# Designing an antibody Fv against a NIPSNAP family protein

The target is a NIPSNAP family protein from Labrys, possibly a single domain of it. The site is a largely helical surface mixing charged side chains with alanines and a tyrosine.

Target sequence: MIYQLRIYEIFEHNKAAFHARFRDHAVRIMKTYGFDFVSLWETATPERTEFVYLLRWPDAETMKAAWDRFMADEEWQRIKNETVARDGKMVGAIEDRTMQAVDYAPVI

Starting Fv: VH: QVQLVESGGNVVQPGRSLRLSCTASGFTFSDYSMHWVRQAPDKGLEWVAIIFYDSSVKFYADSVKGRFTISRDNSKDTLYLQMNSLRAEDTAVYYCAKDSRKKPPGFGMAVWGQGTTVTVSS VL: DIQMTQSPSTLSASVGDRVTITCRASQSVKSFLAWYQQKPGKAPKLLIYKASTLQSGVPSRFSGSGSGTEFTLTISGLQPDDFATYYCQQSLLTFTFGQGTKVEIK

This is the structural model for those sequences.
Amino acid sequence: MIYQLRIYEIFEHNKAAFHARFRDHAVRIMKTYGFDFVSLWETATPERTEFVYLLRWPDAETMKAAWDRFMADEEWQRIKNETVARDGKMVGAIEDRTMQAVDYAPVI
Amino acid sequence: QVQLVESGGNVVQPGRSLRLSCTASGFTFSDYSMHWVRQAPDKGLEWVAIIFYDSSVKFYADSVKGRFTISRDNSKDTLYLQMNSLRAEDTAVYYCAKDSRKKPPGFGMAVWGQGTTVTVSS
Amino acid sequence: DIQMTQSPSTLSASVGDRVTITCRASQSVKSFLAWYQQKPGKAPKLLIYKASTLQSGVPSRFSGSGSGTEFTLTISGLQPDDFATYYCQQSLLTFTFGQGTKVEIK
């Protein structure tokens, strides 16, 4: 069991459009490829607003396959193109960390 | 011409090992994921394993997991199946097949080899 | 594992008939479904992928429909060359085949 932490820079001027796209489209499509969401959050720092989500995977190969398939999904490609054309760039920098639980961690 | 040719099928005793090869030609091998599919005598098709275009991902059917290993050598346009701890139920014609989708798999298998026969018996 | 169930297992038909084969998945596979034809002693032949996309070189009397969990292969105007066994296969996460449907001459 491995975990993947995703941290997106998002922008105050269009974060409502970002959340609409993620909530209404991305989550559904990602789940069909086996994405398992532990939780999702928004936070702000003095430097930027961030969208954060934690994924759980049985192993690294399942994670790699799911990302390859999701990024190639024709419905998702169309939605990204349409929403970028309408609302502009909605995601800035992306941080990605693959993690293993330490043996004293609570079960999640 | 797009072509796949399997080799290495044989008659072996239970518990032994065998290595199958599949040589590809007529397409950019490193752009496509590759499969092994088997068919026991008078039975249906059974998917065995996939290896992704860049070898980064391998998946196996539960029936062969832990015993079979799929691999590829993109410099030789060749797919392999290492079969260990063979059982009578592994007796089948083994096909290699090319996934039709460039990069991640999922558009069916348009190109198949002619198959190589593996027989596991005492 | 996603299980694929075909019906019927065997089908008797005459040249010219309209034939329908159904495939059901144990969970949604979206449109990641393929149909194959196999004749004795030969490798399978891809007919349909992405549920309804006809493979190049396949006659237009073959068509596929469905999404999610229920899919149909239709042969309109069955020809002598169409007597064979047909398999569905999901390709969403793994690559499970259905058990096959044999189409025989009546």
């Amino acid at each position: 069991m491995i975990y993947q932490l995703r941290i997106y820079e998002i922008f105050e001027h269009n974060k409502a459009a970002f959340h609409a796209r993620f909530r209404d489209h991305a989550v559904r499509i990602m789940k069909t490829y086996g994405f398992d969401f532990v939780s999702l959050w928004e936070t702000a720092t003095p430097e930027r607003t961030e969208f954060v989500y934690l994924l759980r995977w049985p192993d690294a190969e399942t994670m790699k396959a799911a990302w390859d398939r999701f990024m190639a999904d024709e419905e998702w490609q169309r939605i990204k193109n349409e929403t970028v054309a309408r609302d502009g760039k909605m995601v800035g920098a992306i941080e990605d960390r693959t993690m293993q639980a330490v043996d004293y961690a609570p079960v999640i | 011409q797009v072509q796949l040719v399997e080799s290495g099928g044989n008659v072996v005793q239970p518990g032994r090992s065998l290595r199958l090869s599949c040589t590809a030609s007529g397409f950019t091998f490193s752009d496509y994921s590759m499969h092994w599919v088997r068919q026991a005598p008078d039975k249906g098709l059974e998917w065995v394993a996939i290896i992704f275009y860049d070898s980064s991902v391998k998946f196996y059917a539960d029936s062969v997991k832990g015993r079979f290993t799929i691999s590829r050598d993109n410099s030789k346009d060749t797919l392999y199946l290492q079969m260990n701890s063979l059982r009578a139920e592994d007796t089948a014609v083994y096909y290699c097949a090319k996934d039709s989708r460039k990069k991640p798999p999922g558009f069916g298998m348009a190109v198949w080899g002619q198959g190589t026969t593996v027989t596991v018996s005492s | 594992d996603i299980q694929m169930t075909q019906s019927p297992s065997t089908l008797s038909a005459s040249v010219g008939d309209r034939v329908t084969i159904t495939c059901r998945a144990s969970q949604s596979v979206k449109s990641f479904l393929a149909w194959y034809q196999q004749k004795p002693g030969k490798a399978p032949k891809l007919l349909i992928y992405k549920a309804s996309t006809l493979q190049s070189g396949v006659p237009s009397r073959f068509s596929g429909s469905g999404s999610g969990t229920e899919f149909t292969l239709t042969i309109s105007g069955l020809q002598p060359d169409d007597f064979a066994t047909y398999y569905c296969q999901q390709s969403l996460l793994t690559f499970t085949f259905g058990q096959g449907t044999k189409v025989e001459i009546k």

Numbering is sequential along each chain. Antibody residues are labelled VH or VL, and unlabelled residues belong to the target. All structures and binding outcomes here are computed, not measured.

## 1. VH F52W and F59Q

Both phenylalanines start against Ala65. Following these mutations, the complex shows improved predicted binding, and both are kept. VH Trp52 spans Ala65, Asp68 and Arg69, while VH Gln59 only grazes Arg69. The larger ring plausibly covers more helix, though neither mutation is tested alone.

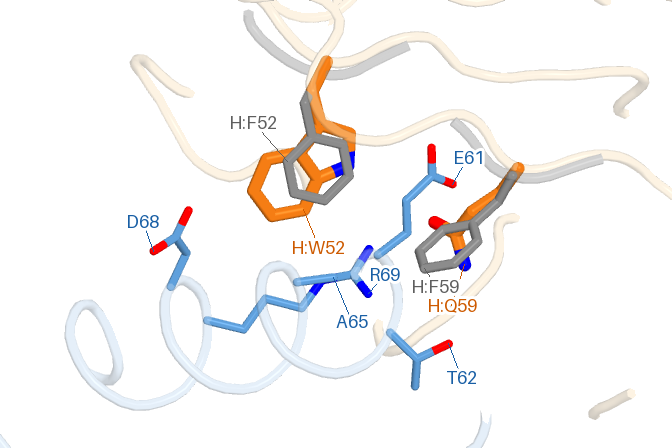
VH F52W and F59Q, old side chains gray and new orange, with target Glu61, Thr62, Ala65, Asp68 and Arg69 in blue. Only one of the repeated predictions is pictured each time, with dashes for its possible hydrogen bonds; some don't hold up in repeat predictions, and the text doesn't count them.

## 2. VH D54K; VL K50R and F95W

VH Asp54 grazes Lys64, VL Lys50 pairs with Glu74, and VL Phe95 brushes Arg69. The mutant's predicted affinity comes out far behind the best design so far. No reliable pose emerges, so repulsion between VH Lys54 and Lys64 is only a guess.

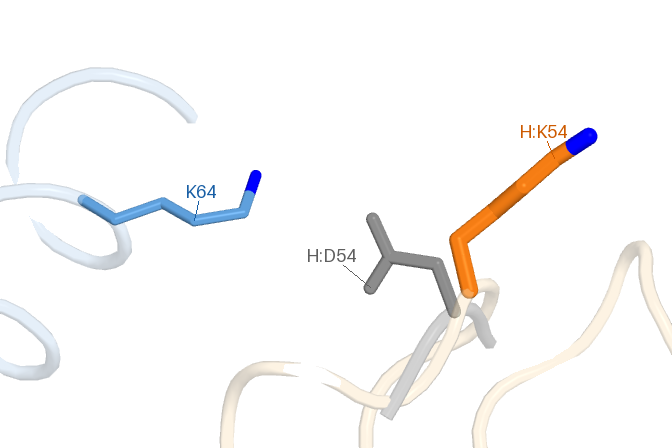
VH D54K beside Lys64, overlaid on the earlier pose.

## 3. VH Y53L and F107M; VL L92N and L93Y

The VH residues make marginal contacts, whereas both VL leucines lie against Tyr33. These mutations produce a large loss in predicted binding. The antibody cannot be placed with confidence, but disturbed hydrophobic packing around Tyr33 may contribute.

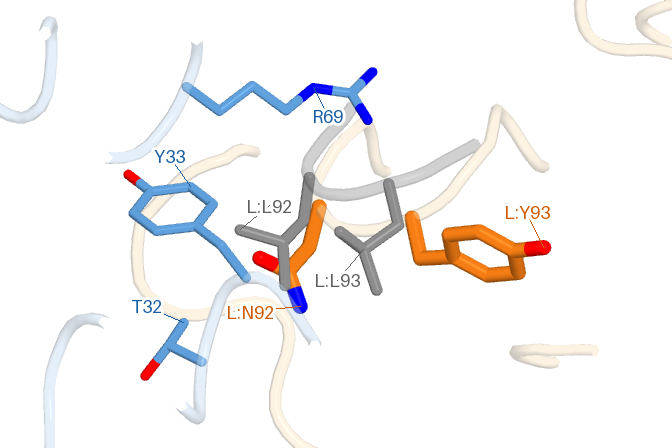
VL L92N and L93Y near Thr32, Tyr33 and Arg69, overlaid on the earlier pose.

## 4. VH Q59F; VL S91G and L92I

VH Gln59 grazes Arg69, VL Ser91 has no stable contact, and VL Leu92 rests on Thr32 and Tyr33. Modelled binding improves, and all three mutations carry forward. The restored VH Phe59 covers Glu61, Thr62 and Ala65. VL Gly91 and VL Ile92 both hydrogen-bond to Arg69 through their backbones, suggesting that the loop now fits the arginine better.

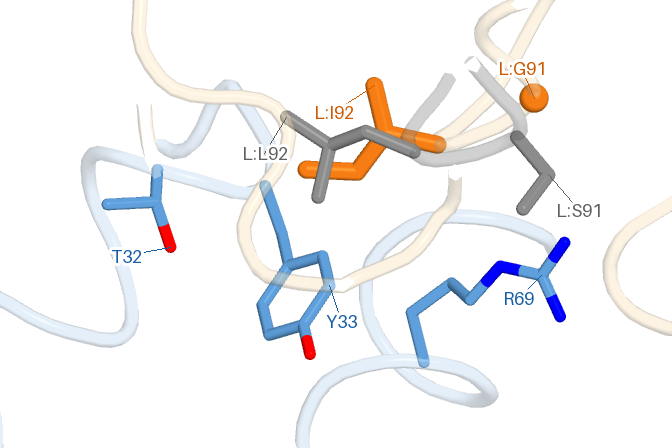
VL L92I and S91G with Thr32, Tyr33 and Arg69.

## 5. VH W52H; VL I92H

VH Trp52 covers Lys64, Ala65 and Asp68, and VL Ile92 meets Thr32, Tyr33 and Arg69. Predicted affinity falls far behind. VL His92 still reaches all three partners, but VH His52 merely brushes Asp68, so the lost tryptophan surface is the likelier cause.

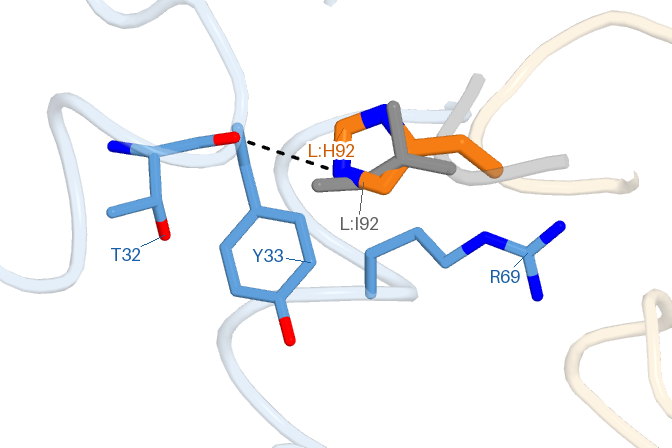
VL I92H with Thr32, Tyr33 and Arg69.

## 6. VH S100E, K102E and P104R; VL T94I

Of these four, only VH Pro104 steadily touches the target, at Asp68. The mutations produce a gain in predicted binding, making this the best design so far. VH Arg104 keeps the packing and adds a salt bridge to Asp68. That pairing probably helps, although the other three, still without steady contacts, could act indirectly.

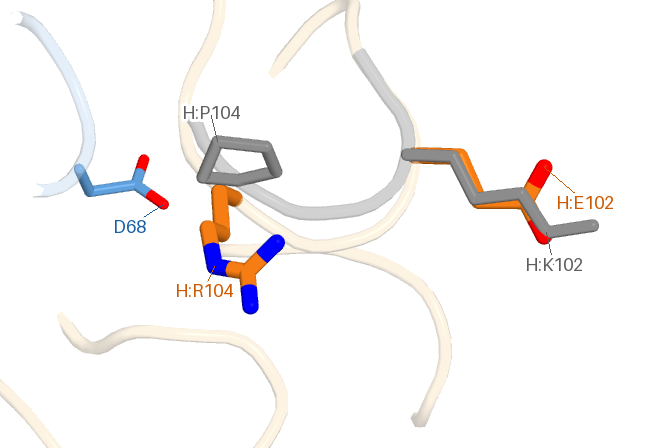
VH P104R and K102E with Asp68.

## 7. VH S56N, F59V and G106S; VL S28G

VH Ser56 hydrogen-bonds to Lys64, VH Phe59 covers Glu61, Thr62 and Ala65, VH Gly106 bonds to Arg69, and VL Ser28 brushes Thr32. The mutant shows severely impaired predicted binding. VH Ser106 and VL Gly28 preserve their contacts, while VH Asn56 and VH Val59 scarcely reach the target, which points to a loosened CDR-H2.

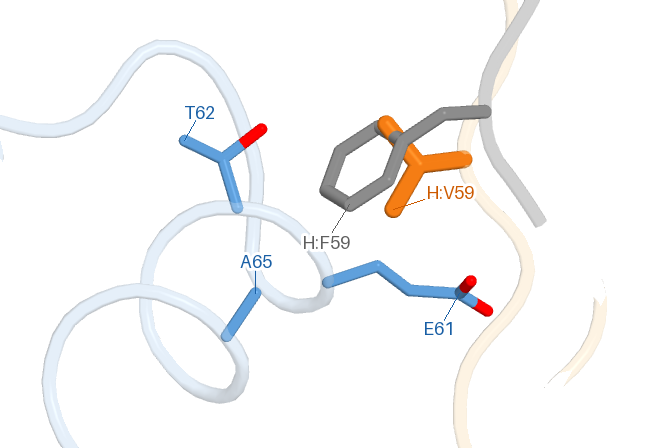
VH F59V with Glu61, Thr62 and Ala65.

## 8. VH S56T, F59V and P105L

VH Ser56 and VH Phe59 hold the stretch from Glu61 to Ala65, and the VH Pro105 backbone bonds to Arg69. Computed affinity comes out behind. VH Thr56 loses the Lys64 bond and VH Val59 retains only Glu61. New contacts from VH Leu105 to Asp68 and Arg69 apparently do not compensate.

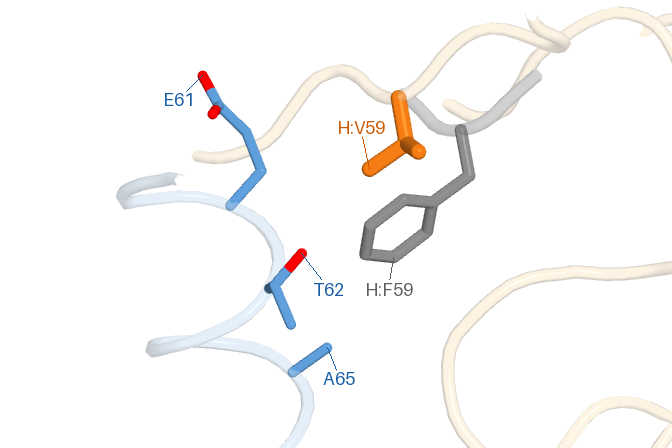
VH F59V beside Glu61, Thr62 and Ala65.

## 9. VL F32D, K50T and I92E

VL Phe32 and VL Ile92 both contact Tyr33 and Arg69, while VL Lys50 pairs with Glu74. The mutations produce a large predicted loss. There is no dependable pose, but two carboxylates would likely suit the Tyr33 patch poorly, and threonine cannot form a salt bridge.

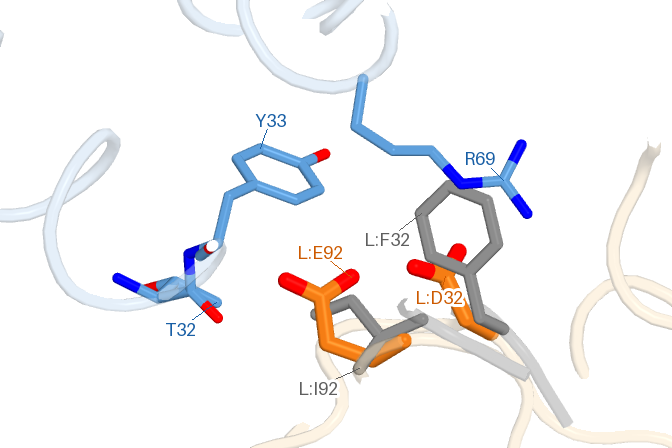
VL I92E and F32D near Thr32, Tyr33 and Arg69, overlaid on the earlier pose.

## 10. VH W52Y, R101T and R104M; VL I92L

VH Trp52 and VH Arg104 converge on Asp68, VH Arg101 sits near the like-charged Arg69, and VL Ile92 rests on Thr32 and Tyr33. Modelled binding is impaired. VH Tyr52 makes only glancing contact, VH Met104 moves to Ala72, and VL Leu92 lets go of Thr32. Lost packing and the missing salt bridge seem to outweigh any relief from repulsion.

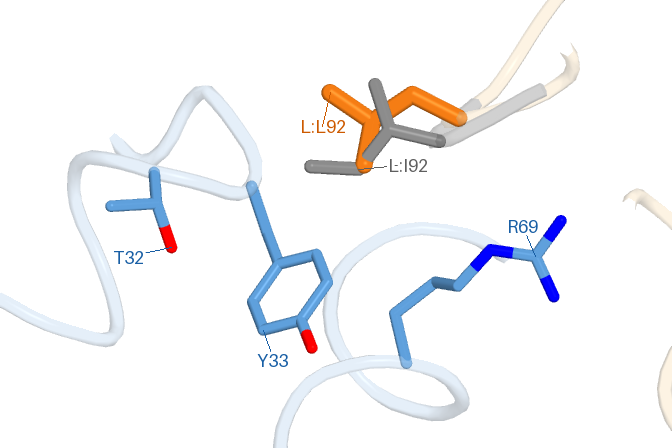
VL I92L with Thr32, Tyr33 and Arg69.

## 11. VH R104F and G106I; VL L93Y

VH Arg104 pairs with Asp68, VH Gly106 bonds to Arg69, and VL Leu93 lies on Ala65 and Ala66. Predicted affinity comes out far behind. The antibody docks differently, with VH Phe104 on Gly34, VH Ile106 on Ala65, and VL Tyr93 on Ala72 through Glu74. The original arrangement may not accommodate these bulky groups.

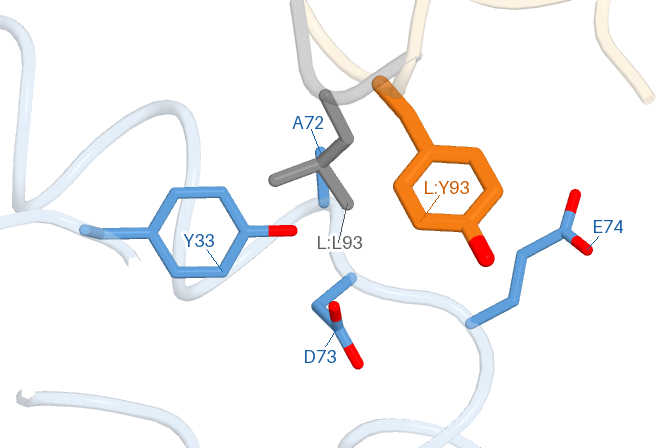
VL L93Y with Tyr33, Ala72, Asp73 and Glu74, the old binder overlaid on the new pose.

## 12. VH V57A and R101K; VL S28G and K50H

VH Val57 sits against Glu61 and Lys64, and VH Arg101 is near Arg69. VL Ser28 grazes Thr32, and VL Lys50 pairs with Glu74. The mutations produce a loss in predicted binding. VH Ala57 and VL His50 keep only faint contact, so reduced packing and the broken salt bridge are both plausible causes.

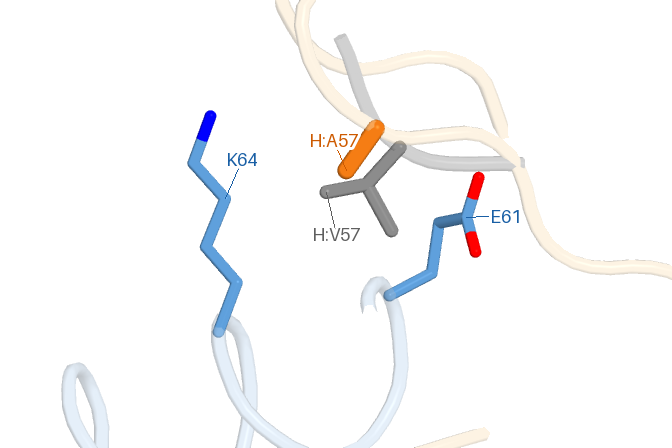
VH V57A with Glu61 and Lys64.

## 13. VH R101P; VL S28T and G91F

VH Arg101 lies near Arg69, VL Ser28 grazes Thr32, and the VL Gly91 backbone bonds to Arg69. Modelled binding is greatly impaired. VL Phe91 keeps that bond and VL Thr28 settles against Thr32, yet VH Arg104 loses Asp68. Local contacts do not explain the result, though the proline or phenylalanine may distort the loops.

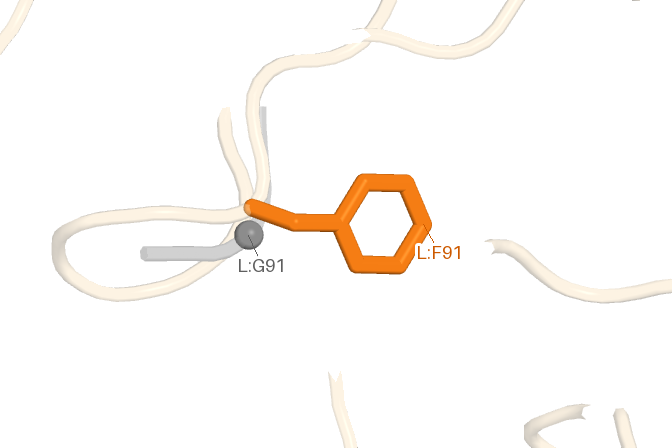
VL G91F, with no target residue close enough to draw.

## 14. VH V57D and R104S; VL G91L

VH Val57 touches Glu61 and Lys64, VH Arg104 pairs with Asp68, and VL Gly91 bonds to Arg69. Expected affinity comes out far behind. No trustworthy pose results, but placing an acid beside Glu61 while removing the partner of Asp68 is probably unfavorable.

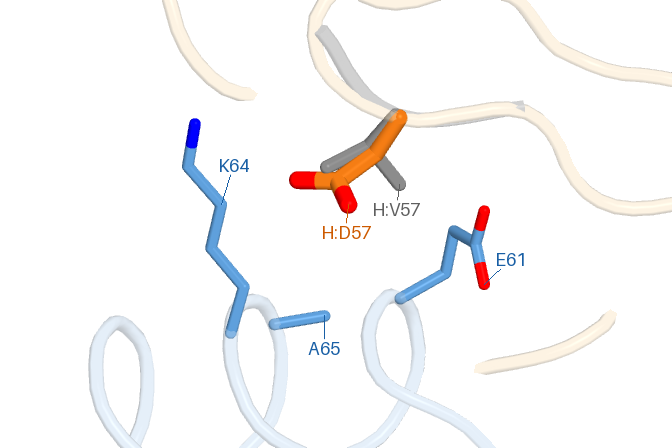
VH V57D near Glu61, Lys64 and Ala65, overlaid on the earlier pose.

## 15. VH S56A, R104M and P105V; VL L93H

The three VH residues engage Lys64, Asp68 and Arg69 respectively, and VL Leu93 covers Ala65 and Ala66. The mutations produce a large predicted loss. The pose shifts, VH Ala56 and VH Met104 lose steady contact, and VL His93 turns to Tyr33. Releasing both Asp68 and the alanines may unseat the antibody.

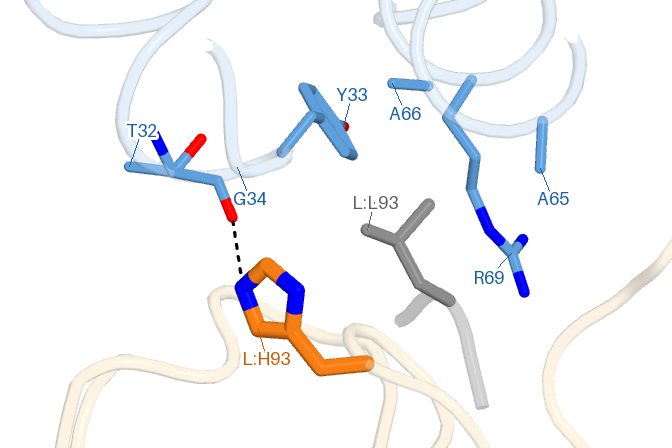
VL L93H with Thr32, Tyr33, Gly34, Ala65, Ala66 and Arg69.

## 16. VH S56A and F59I; VL F32V

VH Ser56 bonds to Lys64, VH Phe59 covers Glu61, Thr62 and Ala65, and VL Phe32 meets Tyr33 and Arg69. Predicted binding is essentially unchanged, and the mutant is not adopted. All three contacts fade, but VH Lys58 gains a backbone bond to Glu61 and VL Lys30 settles against Asp73, perhaps compensating.

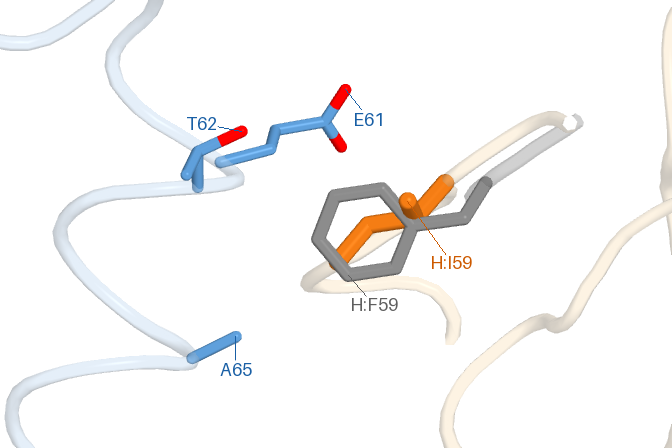
VH F59I with Glu61, Thr62 and Ala65.

## 17. VH V57A and F59Q; VL F32V

VH Val57 and VH Phe59 share Glu61, and VL Phe32 meets Tyr33 and Arg69. Computed affinity comes out far behind. Both VH positions lose their Glu61 packing, and VH Trp52 trades packing against Asp68 for a hydrogen bond. Since mutant 16 tolerates VL F32V, the VH pair is the stronger suspect.

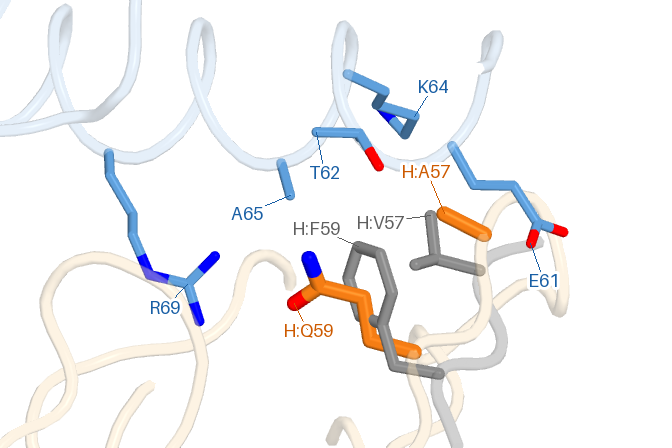
VH F59Q and V57A with Glu61, Thr62, Lys64, Ala65 and Arg69.

## What the target wants from a binder

The best design overall is mutant 6, predicted to bind far better than the start. It carries VH F52W, S100E, K102E and P104R, with VL S91G, L92I and T94I.

Final Fv: VH: QVQLVESGGNVVQPGRSLRLSCTASGFTFSDYSMHWVRQAPDKGLEWVAIIWYDSSVKFYADSVKGRFTISRDNSKDTLYLQMNSLRAEDTAVYYCAKDEREKRPGFGMAVWGQGTTVTVSS VL: DIQMTQSPSTLSASVGDRVTITCRASQSVKSFLAWYQQKPGKAPKLLIYKASTLQSGVPSRFSGSGSGTEFTLTISGLQPDDFATYYCQQGILIFTFGQGTKVEIK

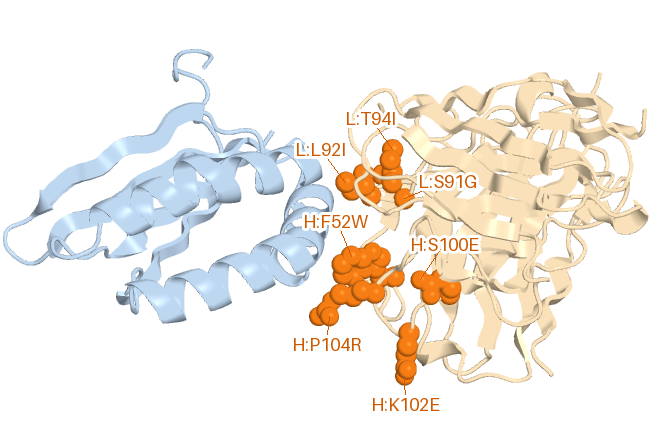
The final complex, target pale blue and binder pale orange, with side chains that differ from the start as orange spheres.

Because every mutant combines mutations, preferences at single positions are inferences. Along the helix from Glu61 to Asp68, the predictions favor broad nonpolar cover from VH Trp52, VH Val57, VH Phe59 and VL Leu93. They also favor a branched hydrophobic residue, VL Ile92, against Thr32 and Tyr33.

The acidic residues are best matched by positive partners: VH Arg104 for Asp68, VL Lys50 for Glu74, and the never-mutated VL Lys30 for Asp73 and Glu75. Arg69 is held mainly by backbone hydrogen bonds from VH positions 105 and 106 and VL positions 91 and 92, with glycine favored at VH 106 and VL 91.

VH Ser56, VH Phe59 and VL Phe32 appear replaceable in at least one nonpolar combination. The predictions disfavor mutants with a smaller ring at VH 52, alanine or aspartate at VH 57, no arginine at VH 104, bulk in place of those glycines, or acids facing Tyr33.